The starting design was a nanobody modelled against a four-helix bundle protein from Chitinophagaceae.

Target sequence: MFLQLNHQKLHAYTLSRLLVKECYIVVKRFPPDERFALIQQIKRASLSVCLNIAEGASRKSEQERKRFYEIARGSIVEIDAAFDLANDLGYCSETDVTNLSPLMKQTFAILSKLITMDTGSPNFRNP

Starting nanobody: DVQLQASGGGSVQAGGSLRLSCVASQNISSLYGLGWYRQVPGSQRERVALILEDVTFYAGSVEGRFTISRDNAKNSIYLQMNNLKPEDSAVYYCRASDFTEYWGQGTQVTVSS

In silico complex, binder last:
Amino acid sequence: MFLQLNHQKLHAYTLSRLLVKECYIVVKRFPPDERFALIQQIKRASLSVCLNIAEGASRKSEQERKRFYEIARGSIVEIDAAFDLANDLGYCSETDVTNLSPLMKQTFAILSKLITMDTGSPNFRNP
Amino acid sequence: DVQLQASGGGSVQAGGSLRLSCVASQNISSLYGLGWYRQVPGSQRERVALILEDVTFYAGSVEGRFTISRDNAKNSIYLQMNNLKPEDSAVYYCRASDFTEYWGQGTQVTVSS
């Protein structure tokens, strides 16, 4: 909000902010016993997605940008696995995560594209 | 407690258009998620269109044909459905969410070939 950097205009960054917001909403339905366990893990991983996209976008080196985008994408995988566990434990239903599904899929897809472009695809255009 | 009233359904020939409306009992500007879902008897309810703040999402089967919109001044959510197909026949439900989710009563859309 203060620096008006290029990452604030990225579609991946916009989606990741909504992803964080949605994760925080959904975990409010979890039992309080999970406050320092599954809830904390989901919140941490969701923040990691957003912050690593911002960090990567600020780097001049293609290799450094790829490194941060890979961390962000890995954090999305971590969120996905954590919600598998939440579902197994009966903490949420499919209707509880209906907003989260498209956020997860699109943010993952955009990051995967950015990482592949950073691995030297000669004709890849940045979307 | 948000109450949603859906309307605008009906019968239409394939290739036709319909506009669904959903009026909320309170200010929708404070609501986070706004969407349209549809259900055919014997099937699960599927997401058709969703607004999260300024970002919209569509089911692949309706992308390019349907447009979701909101009018905060009228406390209304709309679904413009163009180039309708028989496969679009269903009961359509609007949904709004804050901490709790709210559903409209549904409106029937029937598309004949």
């Amino acid at each position: 909000m203060f620096l008006q950097l290029n990452h604030q205009k990225l579609h991946a960054y916009t989606l990741s902010r909504l992803l964080v917001k949605e994760c925080y909403i959904v975990v409010k339905r979890f039992p309080p016993d999970e406050r320092f366990a599954l809830i904390q893990q989901i919140k941490r991983a969701s923040l990691s997605v957003c912050l690593n996209i911002a960090e990567g976008a600020s780097r001049k080196s293609e290799q450094e940008r790829k490194r941060f985008y890979e961390i962000a994408r890995g954090s999305i995988v971590e969120i996905d696995a954590a919600f598998d566990l939440a579902n197994d434990l009966g903490y949420c239903s499919e209707t509880d995560v209906t907003n989260l599904s498209p956020l997860m899929k699109q943010t993952f897809a955009i990051l995967s594209k950015l990482i592949t472009m950073d691995t030297g695809s000669p004709n890849f255009r940045n979307p | 407690d948000v109450q949603l009233q859906a309307s605008g359904g009906g019968s239409v020939q394939a290739g036709g258009s319909l506009r669904l409306s959903c009026v909320a009992s309170q200010n929708i500007s404070s609501l986070y998620g706004l969407g349209w879902y549809r259900q055919v008897p014997g099937s699960q309810r599927e997401r058709v269109a969703l607004i999260l703040e300024d970002v919209t999402f569509y089911a692949g089967s309706v992308e390019g044909r349907f447009t979701i919109s909101r009018d905060n001044a009228k406390n209304s959510i709309y679904l413009q459905m163009n180039n309708l197909k028989p496969e679009d026949s269903a009961v359509y439900y609007c949904r709004a969410s804050d901490f709790t989710e709210y559903w409209g009563q549904g409106t029937q859309v029937t598309v004949s070939s």

Numbering runs sequentially along each chain, without an antibody scheme. All structures and binding outcomes here were computed, and none came from a measurement.

The nanobody lay across a helical surface. Its CDR2 covered a largely hydrophobic patch: Phe57 rested on the target's Leu15, Pro102, Leu103 and Gln106, Leu52 on Asn99 and Leu103, and Leu50 on Asn99. The binder's Val55 and Glu53 met the target's Leu18, with Glu53 also forming a salt bridge to Lys21.

From CDR1, Tyr32 lay against the target's Lys21 and Ile25. From CDR3, Phe99 reached Lys28 and Arg29, and Arg95 hydrogen-bonded to Asn99. The framework's Tyr37 and Arg47 both hydrogen-bonded to the target's Thr98.

## Round 1: position 32

The first edit was p.Tyr32Phe, and computed binding went down sharply. The binder's tyrosine had packed against the target's Lys21 and Ile25, whereas the variant could not be placed with confidence. Phenylalanine keeps the ring and lacks only the hydroxyl, so those packing contacts alone did not explain the loss.

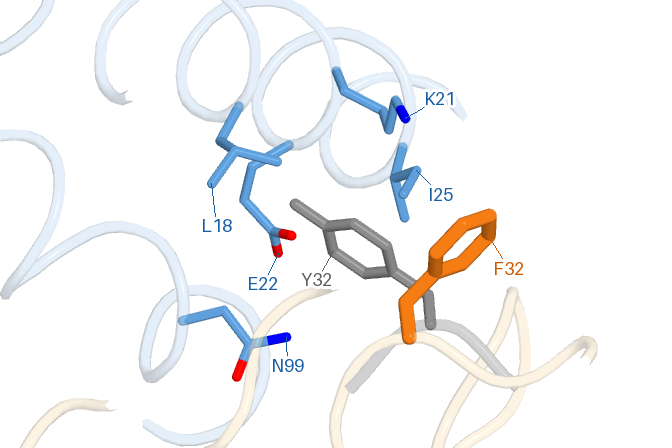
Edit p.Tyr32Phe laid onto the earlier pose near target Lys21, Glu22 and Ile25, with the old side chain gray, the new one orange and target residues blue. Dashes in these pictures mark polar contacts in a single prediction; the text counts only contacts that most of the models share.

## Round 2: position 52

With p.Leu52Ile, the design was inferior by the score, and the start remained the best design so far. Leucine had touched the target's Asn99 and Leu103; isoleucine gave no reliable pose. The two are isomers, but isoleucine branches nearer the backbone, which suggests that shape mattered here beyond hydrophobicity.

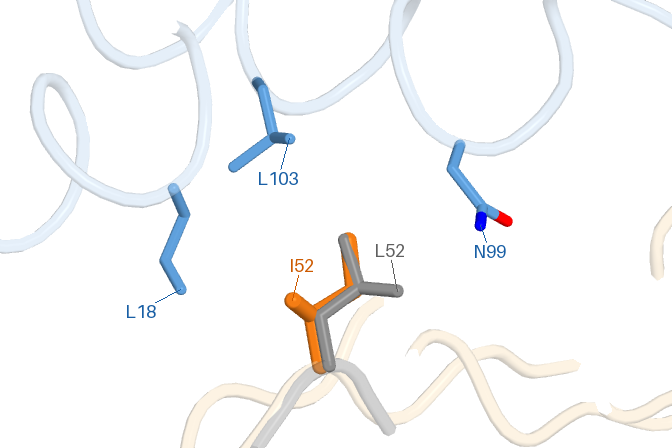
Edit p.Leu52Ile beside the target's Leu18, Asn99 and Leu103.

## Round 3: position 57

The calculation strongly disfavored p.Phe57Met. The binder's ring had spanned the target's Leu15, Pro102, Leu103 and Gln106, and without it the pose became uncertain. Methionine is also hydrophobic, but a narrow, flexible chain probably cannot cover that patch as a flat ring does.

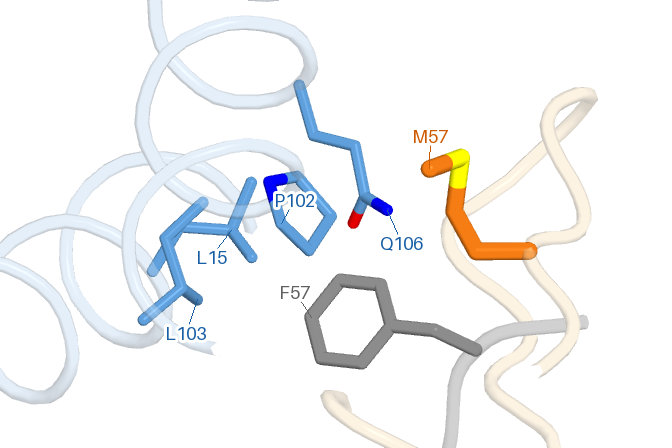
Edit p.Phe57Met with the target's Leu15, Pro102, Leu103 and Gln106.

## Round 4: position 50

Next came p.Leu50Tyr, which was far inferior by the score. Leucine had rested on the target's Asn99, while the tyrosine variant found no dependable placement. The larger ring may have been too bulky so close to the helix.

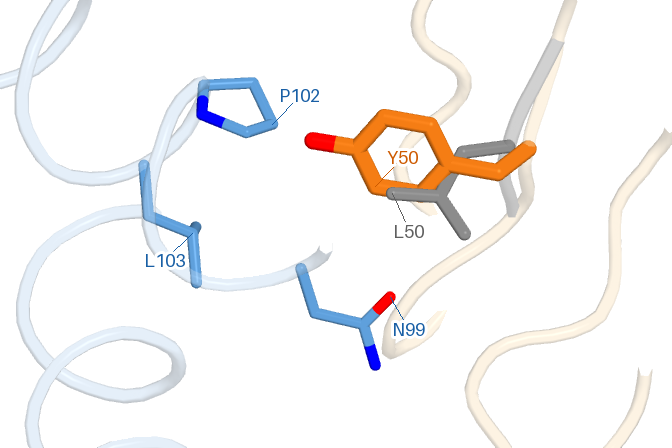
Edit p.Leu50Tyr overlaid on the earlier pose, near the target's Asn99, Pro102 and Leu103.

## Round 5: position 99

Computed binding went up with p.Phe99Tyr, and this became the best design so far. The binder's phenylalanine had packed on the target's Lys28 and made a backbone hydrogen bond to Arg29. Tyrosine kept Lys28, lost that bond and gained contact with Ile25. Its ring could apparently cover the hydrocarbon portions of both side chains, perhaps leaving the hydroxyl in water.

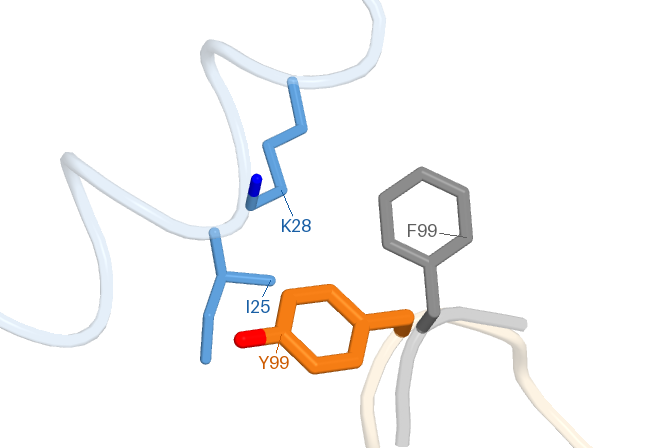
Edit p.Phe99Tyr beside the target's Ile25 and Lys28.

## Round 6: position 32

On this new background, p.Tyr32Phe was strongly disfavored by the calculation. The binder's Tyr32 now hydrogen-bonded to the target's Glu22, besides touching Lys21 and Ile25, and the variant again had no trustworthy pose. This offered a plausible reason for both results: phenylalanine has no hydroxyl to give the nearby carboxylate.

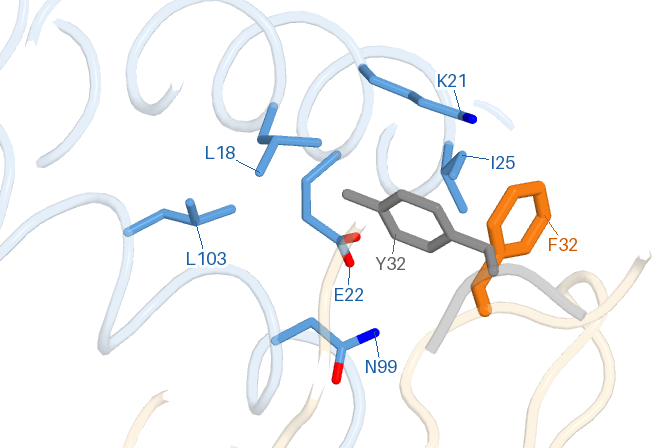
Edit p.Tyr32Phe superimposed on the earlier pose, among target residues including Lys21, Glu22 and Ile25.

## Round 7: positions 50, 97 and 101

Three edits came together, p.Leu50Thr, p.Ser97His and p.Glu101Asp, and the result was superior by the score. All three were carried forward.

At binder position 50, threonine replaced packing on the target's Asn99 with a hydrogen bond. At 97, serine had been bonded to Asn99, whereas histidine packed against and hydrogen-bonded to the target's Glu22. At 101, glutamate had made no lasting contact, but aspartate formed a salt bridge with the target's Arg29, despite the like-charged Asp96 nearby.

Elsewhere, the binder's Leu52 gained the target's Leu18, and Arg47 lost its hydrogen bonds to Thr98. The binder's Arg95 traded its bond to Asn99 for one to the backbone of Thr95 and came near the positive Arg29. Better polar pairing may explain the gain, but no single edit can be credited.

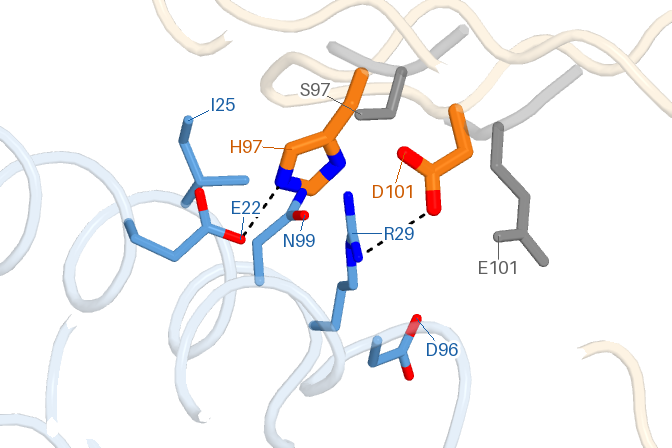
Edits p.Ser97His and p.Glu101Asp with target residues including Glu22, Arg29, Asp96 and Asn99.

## Round 8: position 99

After p.Tyr99Thr, computed binding went down, so tyrosine stayed. Its ring had covered the target's Ile25 and Lys28, while threonine only grazed Lys28 and Arg29. The short side chain probably lacked the reach to bury that surface.

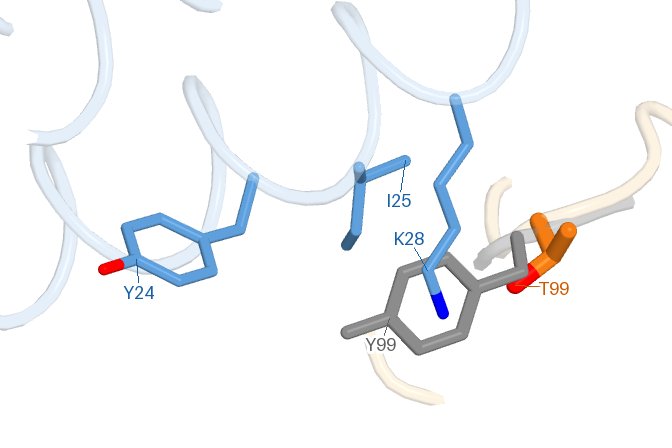
Edit p.Tyr99Thr near the target's Tyr24, Ile25 and Lys28.

## Round 9: position 57

The p.Phe57His variant was inferior by the score, by a wide margin. Phenylalanine had still covered the target's Leu15, Pro102, Leu103 and Gln106; histidine left the placement unresolved. Taken with methionine, this suggested that the patch needed a side chain both broad and nonpolar.

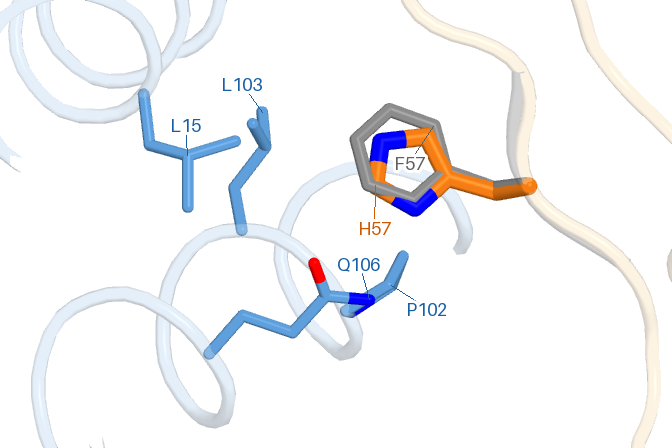
Edit p.Phe57His laid onto the earlier pose, beside the target's Leu15, Pro102, Leu103 and Gln106.

## Round 10: position 52

The edit p.Leu52Tyr sent computed binding down steeply. Leucine had fitted among the target's Leu18, Asn99 and Leu103. Tyrosine kept Leu18 and hydrogen-bonded to Asn99, but lost Leu103.

The binder's neighboring residues changed partners too. Tyr32 lost its bond to the target's Glu22, Glu53 left Leu18, Tyr37 switched from Thr98 to Asn99, and His97 gained Ile25. The bulky ring seems to have unsettled the interface more than its new hydrogen bond could repay.

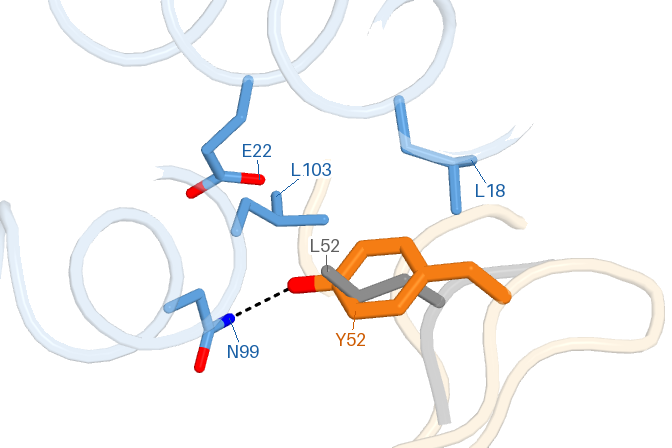
Edit p.Leu52Tyr among the target's Leu18, Glu22, Asn99 and Leu103.

## Round 11: position 53

The calculation favored p.Glu53Tyr, making it the best design so far. Glutamate had touched the target's Leu18 and paired with Lys21, and tyrosine kept only the Leu18 contact. However, the binder's Asp98 now formed a salt bridge with Lys21, and Phe57 also reached Leu18.

Hydrogen bonds from the binder's Tyr37 to Thr98 and from Arg95 to the Thr95 backbone disappeared. A ring probably suited the target's leucine better than a carboxylate had, while the lysine still had an acidic partner.

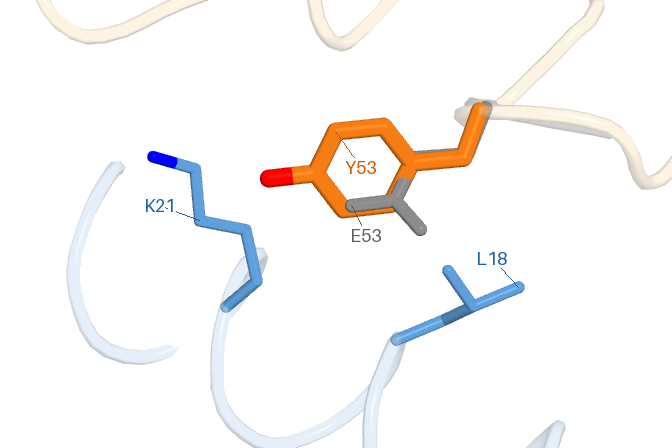
Edit p.Glu53Tyr beside the target's Leu18 and Lys21.

## Round 12: positions 32, 52 and 53

Combining p.Tyr32Phe, p.Leu52Val and p.Tyr53Arg gave a design far inferior by the score. The binder's Phe32 packed on the target's Leu18, Lys21, Glu22 and Ile25, but lacked tyrosine's hydrogen bond. The shorter Val52 kept Leu18 and Asn99 and lost Leu103. Arg53 still touched Leu18, but brought positive charge near the target's Arg17 and Lys21.

The binder's Phe57 also lost Leu18, although Tyr37 and Arg95 regained the bonds lost in round 11. Any of the three edits could have contributed to the decline.

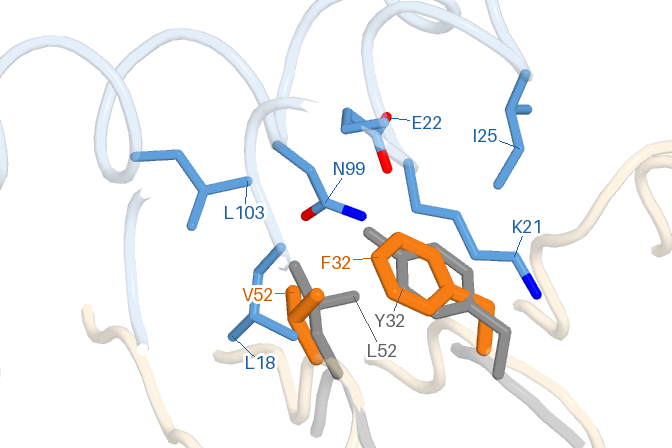
Edits p.Tyr32Phe and p.Leu52Val with target residues including Leu18, Glu22, Asn99 and Leu103.

## Round 13: positions 32, 52 and 101

With p.Tyr32Phe, p.Leu52Phe and p.Asp101Glu, computed binding went down a long way. No convincing pose emerged to replace the binder's Tyr32 bond to Glu22, Leu52 packing on Leu18, Asn99 and Leu103, or Asp101 bridge to Arg29. The edit at 32 had been costly alone, so this round said little about the other two.

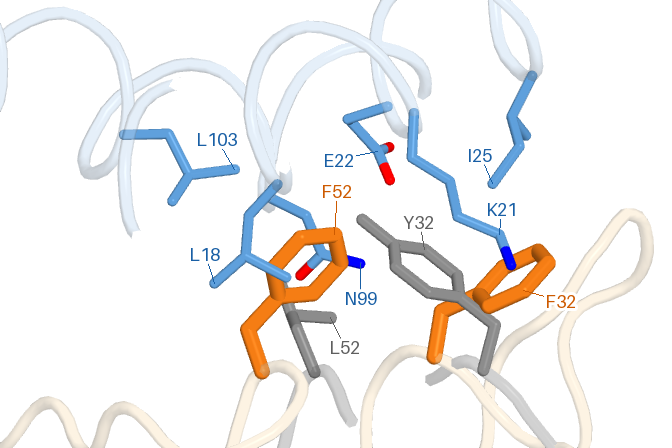
Edits p.Leu52Phe and p.Tyr32Phe near target residues including Leu18, Glu22, Ile25 and Leu103.

## Round 14: position 52

The single edit p.Leu52Glu was heavily disfavored by the calculation. Where leucine had nestled against the target's Leu18, Asn99 and Leu103, glutamate yielded no credible placement. Burying a charge between two leucines, close to the target's acidic Glu22, would probably be expensive.

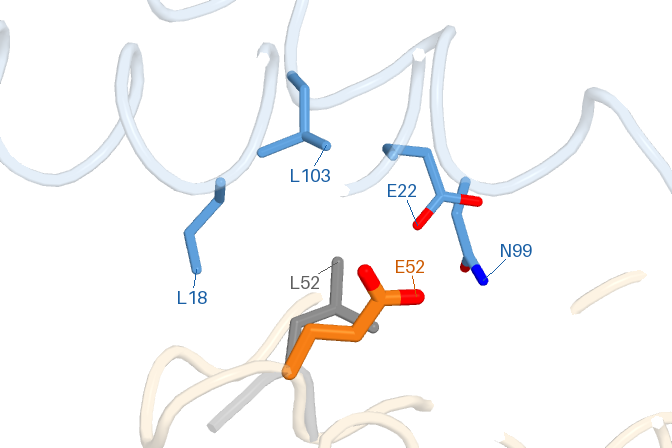
Edit p.Leu52Glu overlaid on the earlier pose, with the target's Leu18, Glu22, Asn99 and Leu103.

## Round 15: position 99

By the score, p.Tyr99Asp was inferior to the best design so far. Aspartate made a salt bridge with the target's Lys28 but gave up tyrosine's packing on Ile25 and Lys28. As with threonine, the loss of ring coverage seemed to matter, and an ion pair did not make up for it.

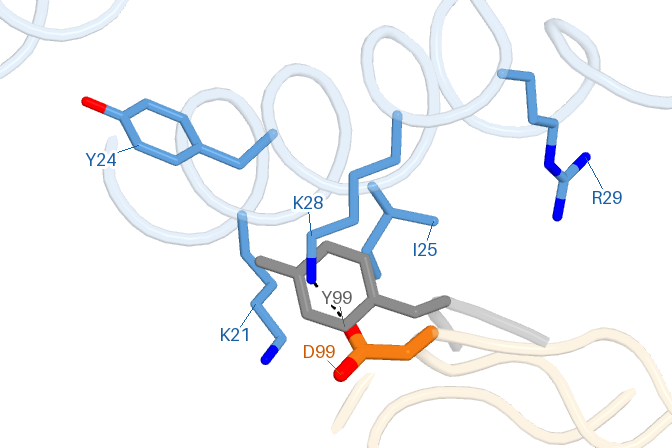
Edit p.Tyr99Asp near target residues including Ile25, Lys28 and Arg29.

## Round 16: positions 52, 98 and 100

The edits p.Leu52Ile, p.Asp98Asn and p.Thr100Ile were together strongly disfavored by the calculation. Beforehand, the binder's Leu52 had touched the target's Leu18, Asn99 and Leu103, Asp98 had paired with Lys21, and Thr100 had no consistent partner. Afterward, the pose was too uncertain to read. Isoleucine at 52 had already fared poorly, and neutral asparagine cannot form a salt bridge, but their effects could not be separated.

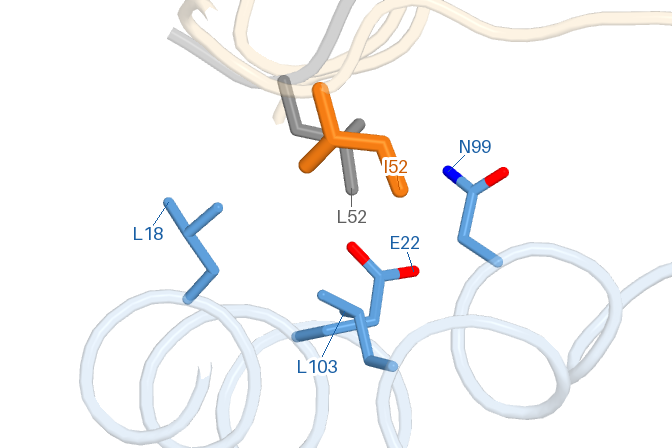
Edit p.Leu52Ile among the target's Leu18, Glu22, Asn99 and Leu103.

## Round 17: positions 52, 99 and 101

For p.Leu52Phe, p.Tyr99Trp and p.Asp101Glu, computed binding went down markedly. The binder had held the target's Leu18, Asn99 and Leu103 through Leu52, Ile25 and Lys28 through Tyr99, and Arg29 through Asp101. The variant, larger at all three positions, could not be positioned reliably. Crowding at 52 would fit the earlier tyrosine result, though none of these edits was tested alone.

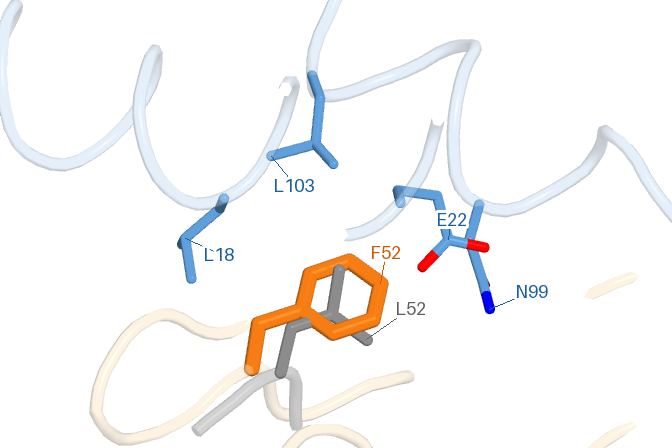
Edit p.Leu52Phe beside the target's Leu18, Glu22, Asn99 and Leu103.

## What the target wants

The best design overall came from round 11 and carried p.Leu50Thr, p.Glu53Tyr, p.Ser97His, p.Phe99Tyr and p.Glu101Asp. It was far superior to the start by the score, with a confidently predicted interface.

Final nanobody: DVQLQASGGGSVQAGGSLRLSCVASQNISSLYGLGWYRQVPGSQRERVATILYDVTFYAGSVEGRFTISRDNAKNSIYLQMNNLKPEDSAVYYCRAHDYTDYWGQGTQVTVSS

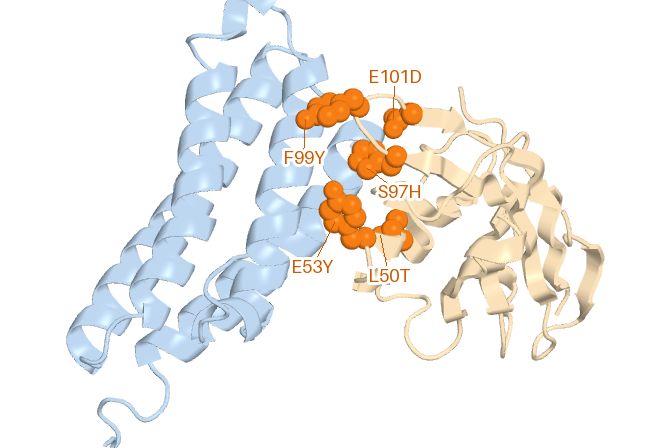
The whole final complex, with the target pale blue, the binder pale orange and side chains that differ from the start as orange spheres.

The predictions favor close-fitting nonpolar cover for the target's Leu15, Leu18, Pro102 and Leu103. That means a broad ring, phenylalanine, at binder position 57, and leucine at 52, where every replacement lost ground, alone or in combination. They also favor tyrosine at three binder positions: 53 against the target's Leu18, 99 across Ile25 and Lys28, and 32, where the hydroxyl can reach Glu22.

Around this packing, the favored design gave the target's charges partners: His97 for Glu22, Asp98 for Lys21 and Asp101 for Arg29. It also had a small polar threonine at binder position 50. None of these four was tested alone, so their individual value is less certain.

The predictions argue against extra bulk at binder positions 50 and 52, a charge or altered branching at 52, a flexible or polar replacement at 57, removing the hydroxyl at 32, and short side chains at 99, even one that gains a salt bridge.